# Sequence changes in a minibinder against a Prevotellaceae protein

The target was the secretion system C-terminal sorting domain-containing protein from Prevotellaceae.

Target sequence: MRMPSATQVAADYEDRVVTVGISRYTGNVQVYVYDANGIVVGYTVSSISGSGTVTLDTSNLPQGDYTLCIILDNATYSGEFLI

Starting binder sequence: DNIYYYYEVEKFIENGKTYYLVTLYAEDDDGNEEELMSLIIREGQFTFKVDVNGIIVDIDDPDGYYEIYKYKN

All structures and outcomes described here came from computation, and none was measured experimentally.

1. The first mutant changed binder Ile13 to Thr, Arg42 to Glu and Glu67 to Pro. Only Arg42, on strand 3, had steadily engaged the target, forming salt bridges with its Asp12 and Glu14. Predicted binding was weaker, so the starting design remained the running best. Glu42 lost both bridges and lay near target Asp12, where like charges probably repelled.

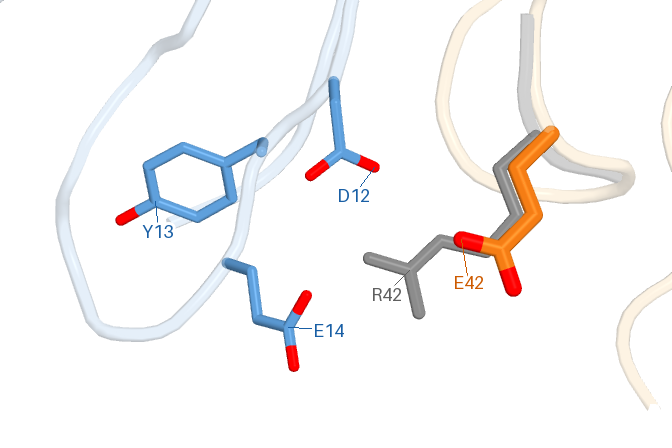
Arg42 to Glu beside target Asp12, Tyr13 and Glu14, with the old side chain gray, the new orange and target residues blue. Throughout, dashed lines are the polar contacts of just the one model drawn; some don't hold up in repeat predictions, and the text doesn't count them.

2. Leu21 to Asp on strand 2 and Asn53 to Asp in a loop replaced residues that grazed target Gln8 and Asn74, respectively. The pair was predicted to improve binding and was carried forward. Asp21 remained peripheral, while Asp53 hydrogen-bonded to target Asn74, including backbone to backbone. Neither change was tried alone, so the source of the gain was uncertain.

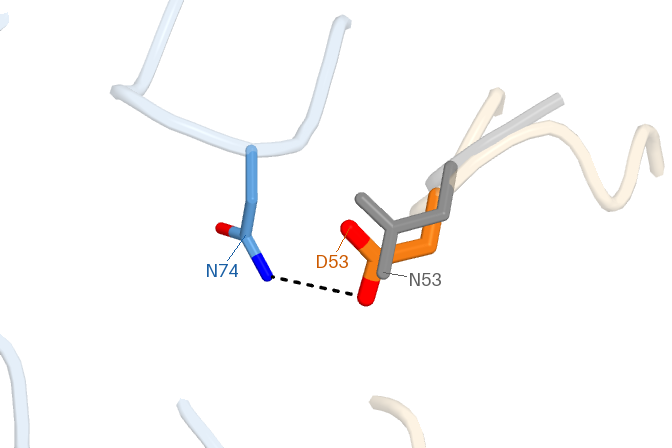
Asn53 to Asp beside target Asn74.

3. Met37 to Gly on strand 3 accompanied Asp51 to Glu on strand 4. The methionine had rested against target Tyr77, and the aspartate had shared a backbone hydrogen bond with target Thr76. Predicted binding weakened, and both were dropped. Glu51 kept its bond, but Gly37 only brushed target Ala6 and Thr7. Glycine may have cost both packing and strand rigidity.

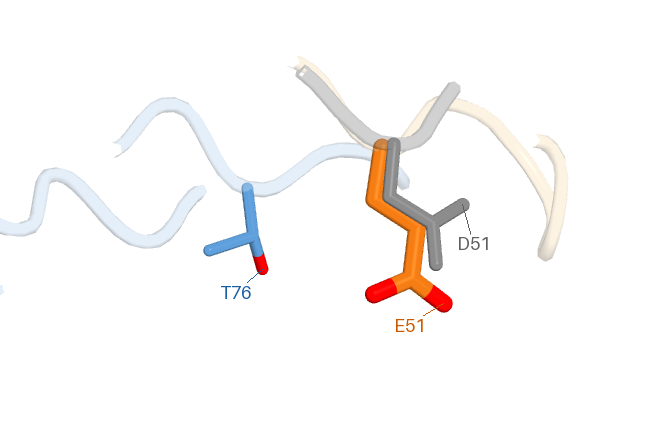
Asp51 to Glu beside target Thr76.

4. Glu35 to Phe altered a strand 3 contact with target Ser5 and Ala6, and Phe48 to Tyr a strand 4 contact with target Ala11, Tyr77, Ser78 and Gly79. The changes were predicted to impair binding greatly and were discarded. Phe35 still met target Ala6, but Tyr48 had no stable contact, suggesting that its hydroxyl suited the close-fitting site poorly.

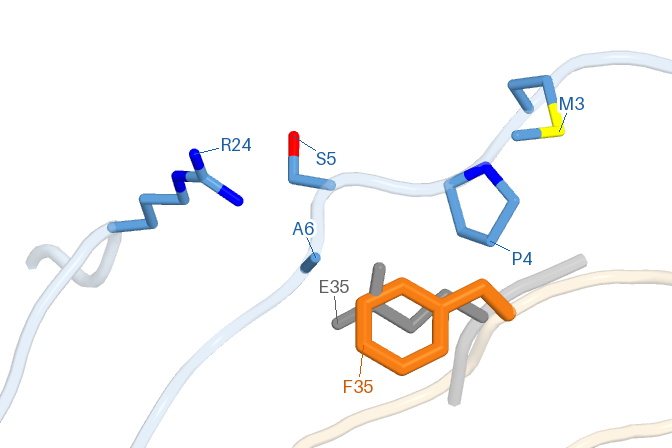
Glu35 to Phe near target Met3, Ser5, Ala6 and Arg24.

5. Ile40 to Arg and Val50 to Ala replaced strand residues lying against the target, the former at its Gln8 and Ala10, the latter at its Tyr77. Predicted binding fell far below that of the running best. Arg40 kept the backbone bonds to target Val9 and Ala11 but left Gln8, while Ala50 still reached target Tyr77. Losing two branched, strand-favoring side chains plausibly loosened the fit.

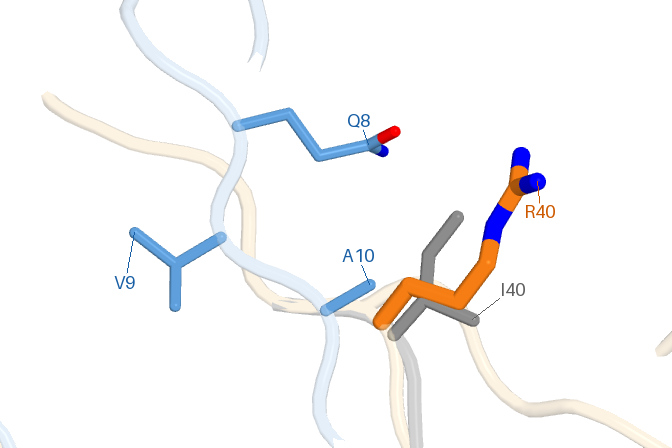
Ile40 to Arg beside target Gln8, Val9 and Ala10.

6. Met37 to Thr and Arg42 to Met revisited the packing against target Tyr77 and the bridges to target Asp12 and Glu14. Much weaker predicted binding ruled the mutant out. Thr37 hydrogen-bonded to target Thr7 and Tyr77, but uncharged Met42 found no lasting partner. The new bonds apparently could not replace the lost packing and charge pairing.

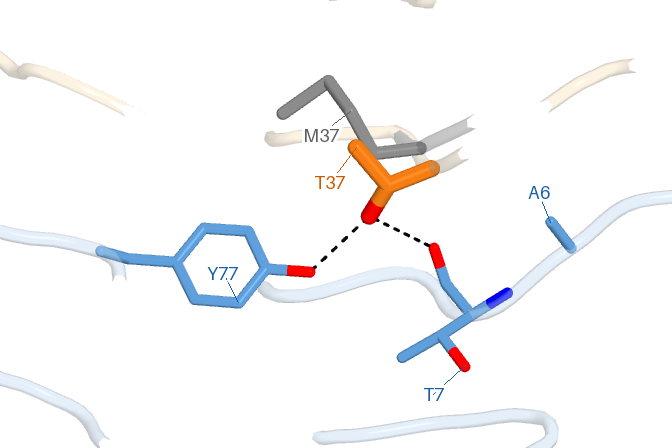
Met37 to Thr near target Ala6, Thr7 and Tyr77.

7. Phe46 to Met was combined with Phe48 to Leu. From its loop, Phe46 had covered target Ala11, Asp12, Leu68, Gly79 and Phe81, adjoining the patch under binder Phe48. Predicted binding was far weaker, and both rings stayed. Met46 lost target Gly79, and Leu48 lost target Ala11 and Tyr77. Aliphatic side chains probably filled this surface less well.

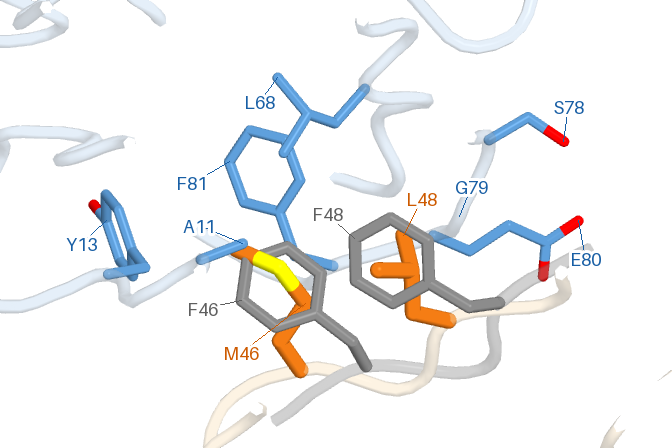
Phe46 to Met and Phe48 to Leu near target Ala11, Leu68, Gly79 and Phe81.

8. Lys49 to Thr, on strand 4, came with Tyr69 to Lys and Lys70 to Ile on strand 6. Only Lys49 had a persistent contact, a backbone bond to target Ser78. Stronger predicted binding made this the running best. The contacts were unchanged and did not explain the gain.

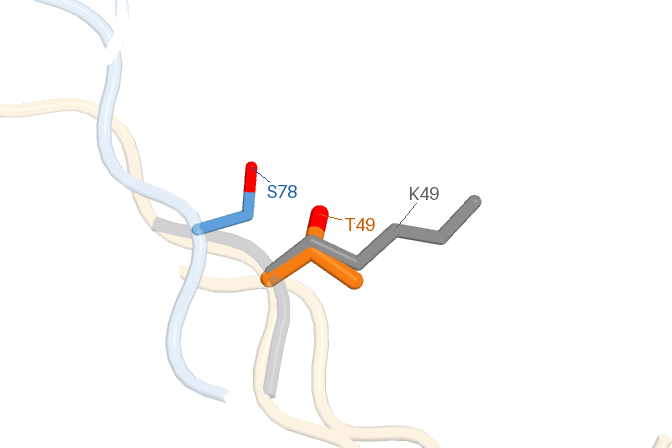
Lys49 to Thr beside target Ser78.

9. The next changes were Met37 to Ala, Gln45 to Gly and Thr47 to Asp. Met37 now only skimmed the target, loop residue Gln45 packed against and hydrogen-bonded to target Tyr13, and Thr47 paired with the backbone of target Glu80. Predicted binding weakened sharply, and none was kept. Ala37 stayed marginal and Asp47 retained its bond, but Gly45 lost target Tyr13. A looser loop, or repulsion between Asp47 and target Glu80, may have contributed.

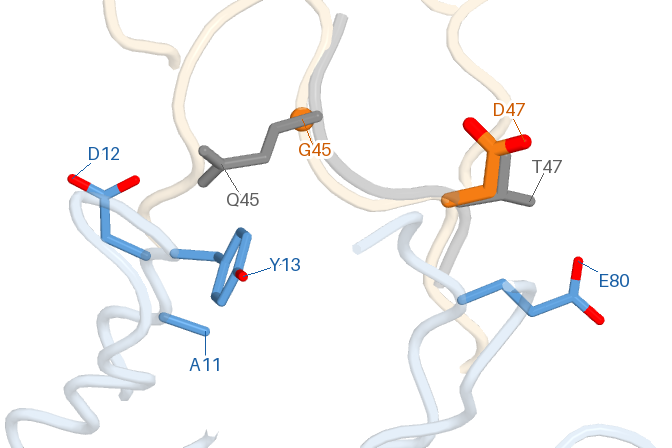
Thr47 to Asp and Gln45 to Gly near target Asp12, Tyr13 and Glu80.

10. Phe46 to Tyr, Phe48 to Met and Asp51 to Pro involved both rings over target Ala11 and Gly79 and the backbone partner of target Thr76. This set was predicted to impair binding severely and was rejected. Tyr46 lost target Gly79, Met48 lost target Ala11 and Tyr77, and backbone bonds disappeared at binder positions 51 and 53. Proline, which lacks an amide hydrogen, probably disrupted strand pairing.

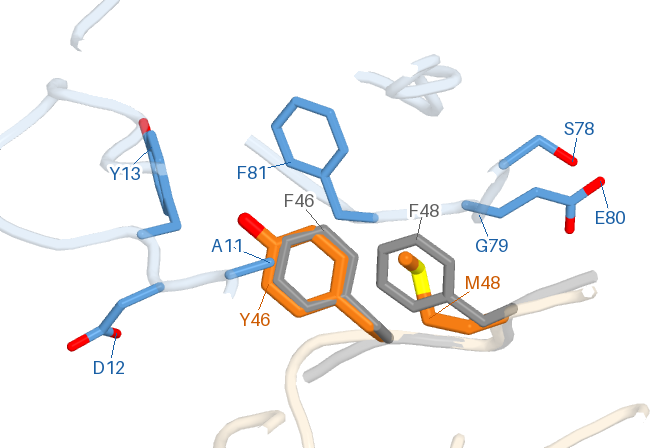
Phe46 to Tyr and Phe48 to Met near target Ala11, Ser78, Gly79 and Phe81.

11. Asp21 to Leu reversed an earlier change at the fringe of target Gln8, while Thr49 to Tyr replaced the backbone partner of target Ser78. Predicted binding was about the same, and the running best stood. Both contacts persisted, suggesting that neither depended much on the side chain.

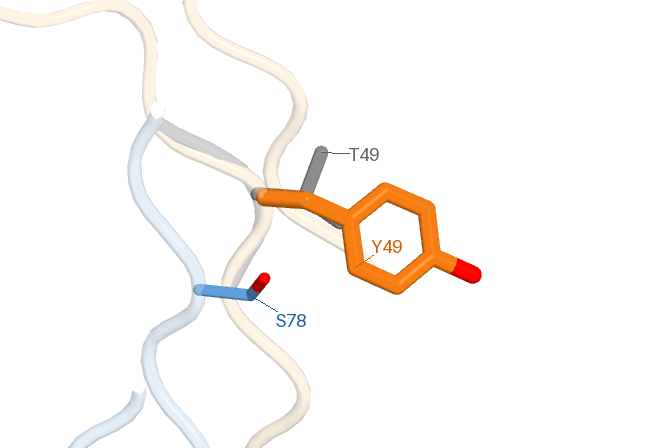
Thr49 to Tyr beside target Ser78.

12. Arg42 to Lys and Phe46 to Tyr concerned the bridges to target Asp12 and Glu14 and the packing around target Leu68 and Phe81. The mutant was set aside for weaker predicted binding. Yet Lys42 kept both bridges and bonded to the backbone of target Tyr13, while Tyr46 additionally reached target Tyr13 and Glu80. These contacts left the decline unexplained.

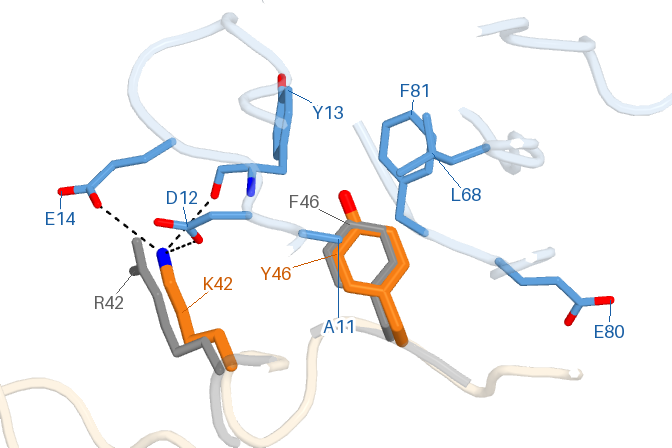
Phe46 to Tyr and Arg42 to Lys near target Asp12, Glu14, Leu68 and Phe81.

13. Asp21 to Gly, Asp51 to Glu and Asp53 to Glu replaced residues that respectively grazed target Gln8 and bonded to target Thr76 and Asn74. Predicted binding hardly moved, so the aspartates stayed. Gly21 lost contact, Glu51 kept its bond and Glu53 merely brushed target Asn74, whose hydrogen bonds thus seemed dispensable here.

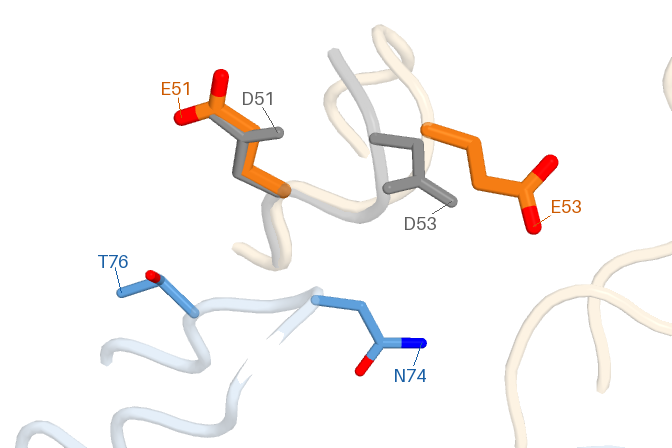
Asp51 to Glu and Asp53 to Glu beside target Asn74 and Thr76.

14. Thr49 to Asn, at the backbone bond to target Ser78, was paired with Tyr66 to Pro, at a loop position without regular target contact. Together they were predicted to improve binding and entered the running best. No contact changed. Proline may have stiffened the loop, although its effect was not isolated.

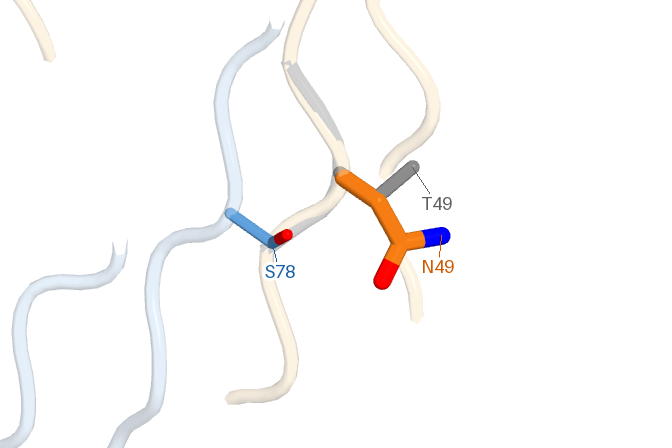
Thr49 to Asn beside target Ser78.

15. Lys17 to Met, on strand 2, and Glu35 to Lys involved a salt bridge with target Glu14 and packing against target Ala6. Predicted binding was essentially unaltered, and neither was adopted. Lys35 maintained the packing, while Met17 gave up the bridge, which therefore appeared to contribute little.

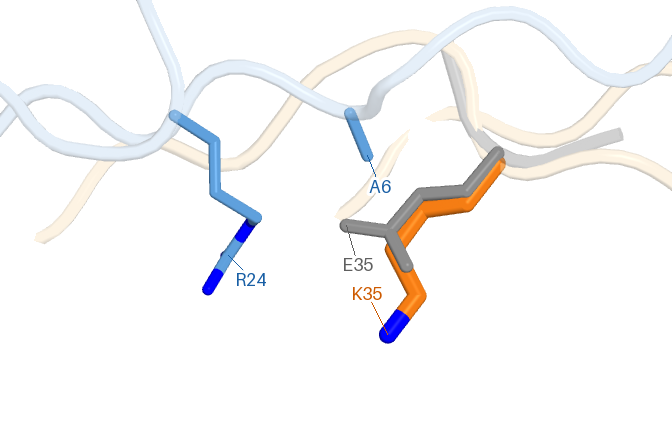
Glu35 to Lys near target Ala6 and Arg24.

16. Phe46 to Val, Phe48 to Thr and Val52 to Tyr replaced the two rings around target Ala11 and a strand 4 residue resting on target Ala75. A large loss of predicted binding left the running best in place. All three new residues made only glancing contact, probably in part because valine and threonine were too short to span the surface the rings had covered.

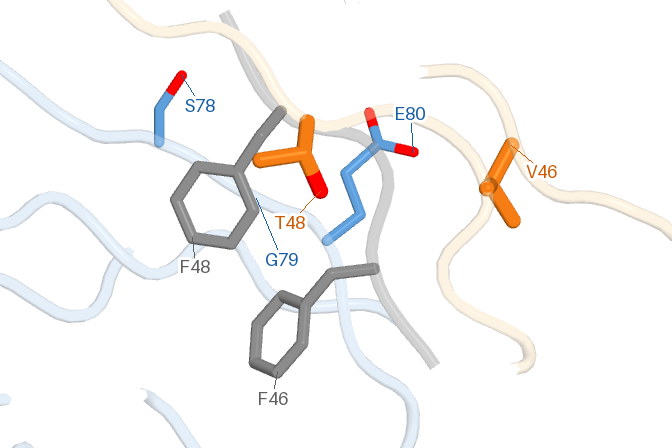
Phe46 to Val and Phe48 to Thr near target Ser78, Gly79 and Glu80, with the old binder superimposed on the new pose.

17. Glu33 to Asp and Leu39 to Phe, on strand 3, joined Asn49 to Glu. The old residues had respectively grazed target Met3, packed against target Val9 and bonded to target Ser78. Predicted binding was weaker, and the set was dropped. Asp33 lost contact, Glu49 kept its backbone bond, and Phe39 added target Ala11 and Tyr77. The ring may have crowded the interface, since binder Phe46 lost target Gly79 and binder Val52 lost target Ala75.

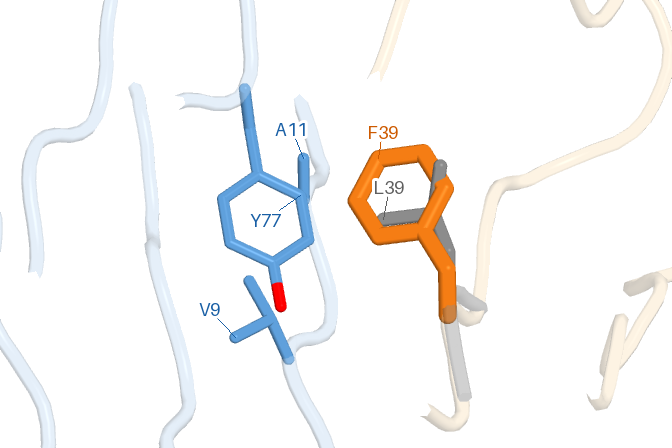
Leu39 to Phe near target Val9, Ala11 and Tyr77.

18. Asp29 to Glu affected a loop residue without steady contacts, and Thr47 to Ser the strand 4 partner of target Glu80. With predicted binding little changed, neither was retained. Glu29 stayed off the interface and Ser47 preserved the backbone bond, so the threonine methyl seemed unnecessary.

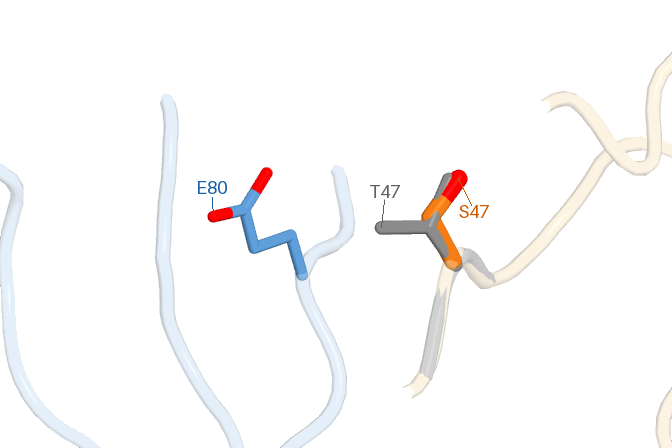
Thr47 to Ser beside target Glu80.

The best design overall was mutant 14, with far stronger predicted binding than the start. It carried Leu21 to Asp, Lys49 to Asn, Asn53 to Asp, Tyr66 to Pro, Tyr69 to Lys and Lys70 to Ile.

Final binder sequence: DNIYYYYEVEKFIENGKTYYDVTLYAEDDDGNEEELMSLIIREGQFTFNVDVDGIIVDIDDPDGYPEIKIYKN

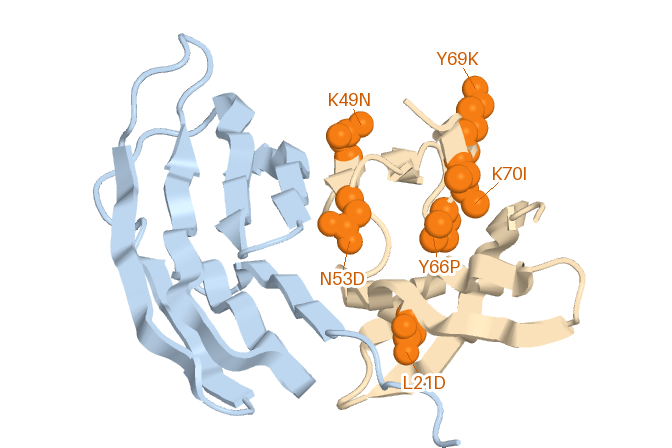
The final complex, with the target pale blue, the binder pale orange and side chains differing from the start as orange spheres.

The predictions favored a binder whose strand 3 paired with target Thr7 to Ala11 and whose strand 4 paired with target Thr76 to Glu80. On that frame, they favored phenylalanines at binder positions 46 and 48, arginine at 42 facing the target's acidic pair, branched hydrophobic residues at 39, 40 and 50, and retention of Met37 and Gln45. These preferences were inferred from combined changes. The gains came with this core intact and with changes at peripheral positions or at binder position 49, which bonded through its backbone. The predictions disfavored mutants with acidic or neutral residues at 42, smaller or hydroxyl-bearing replacements for either phenylalanine, and glycine at 37 or proline at 51 within the pairing strands.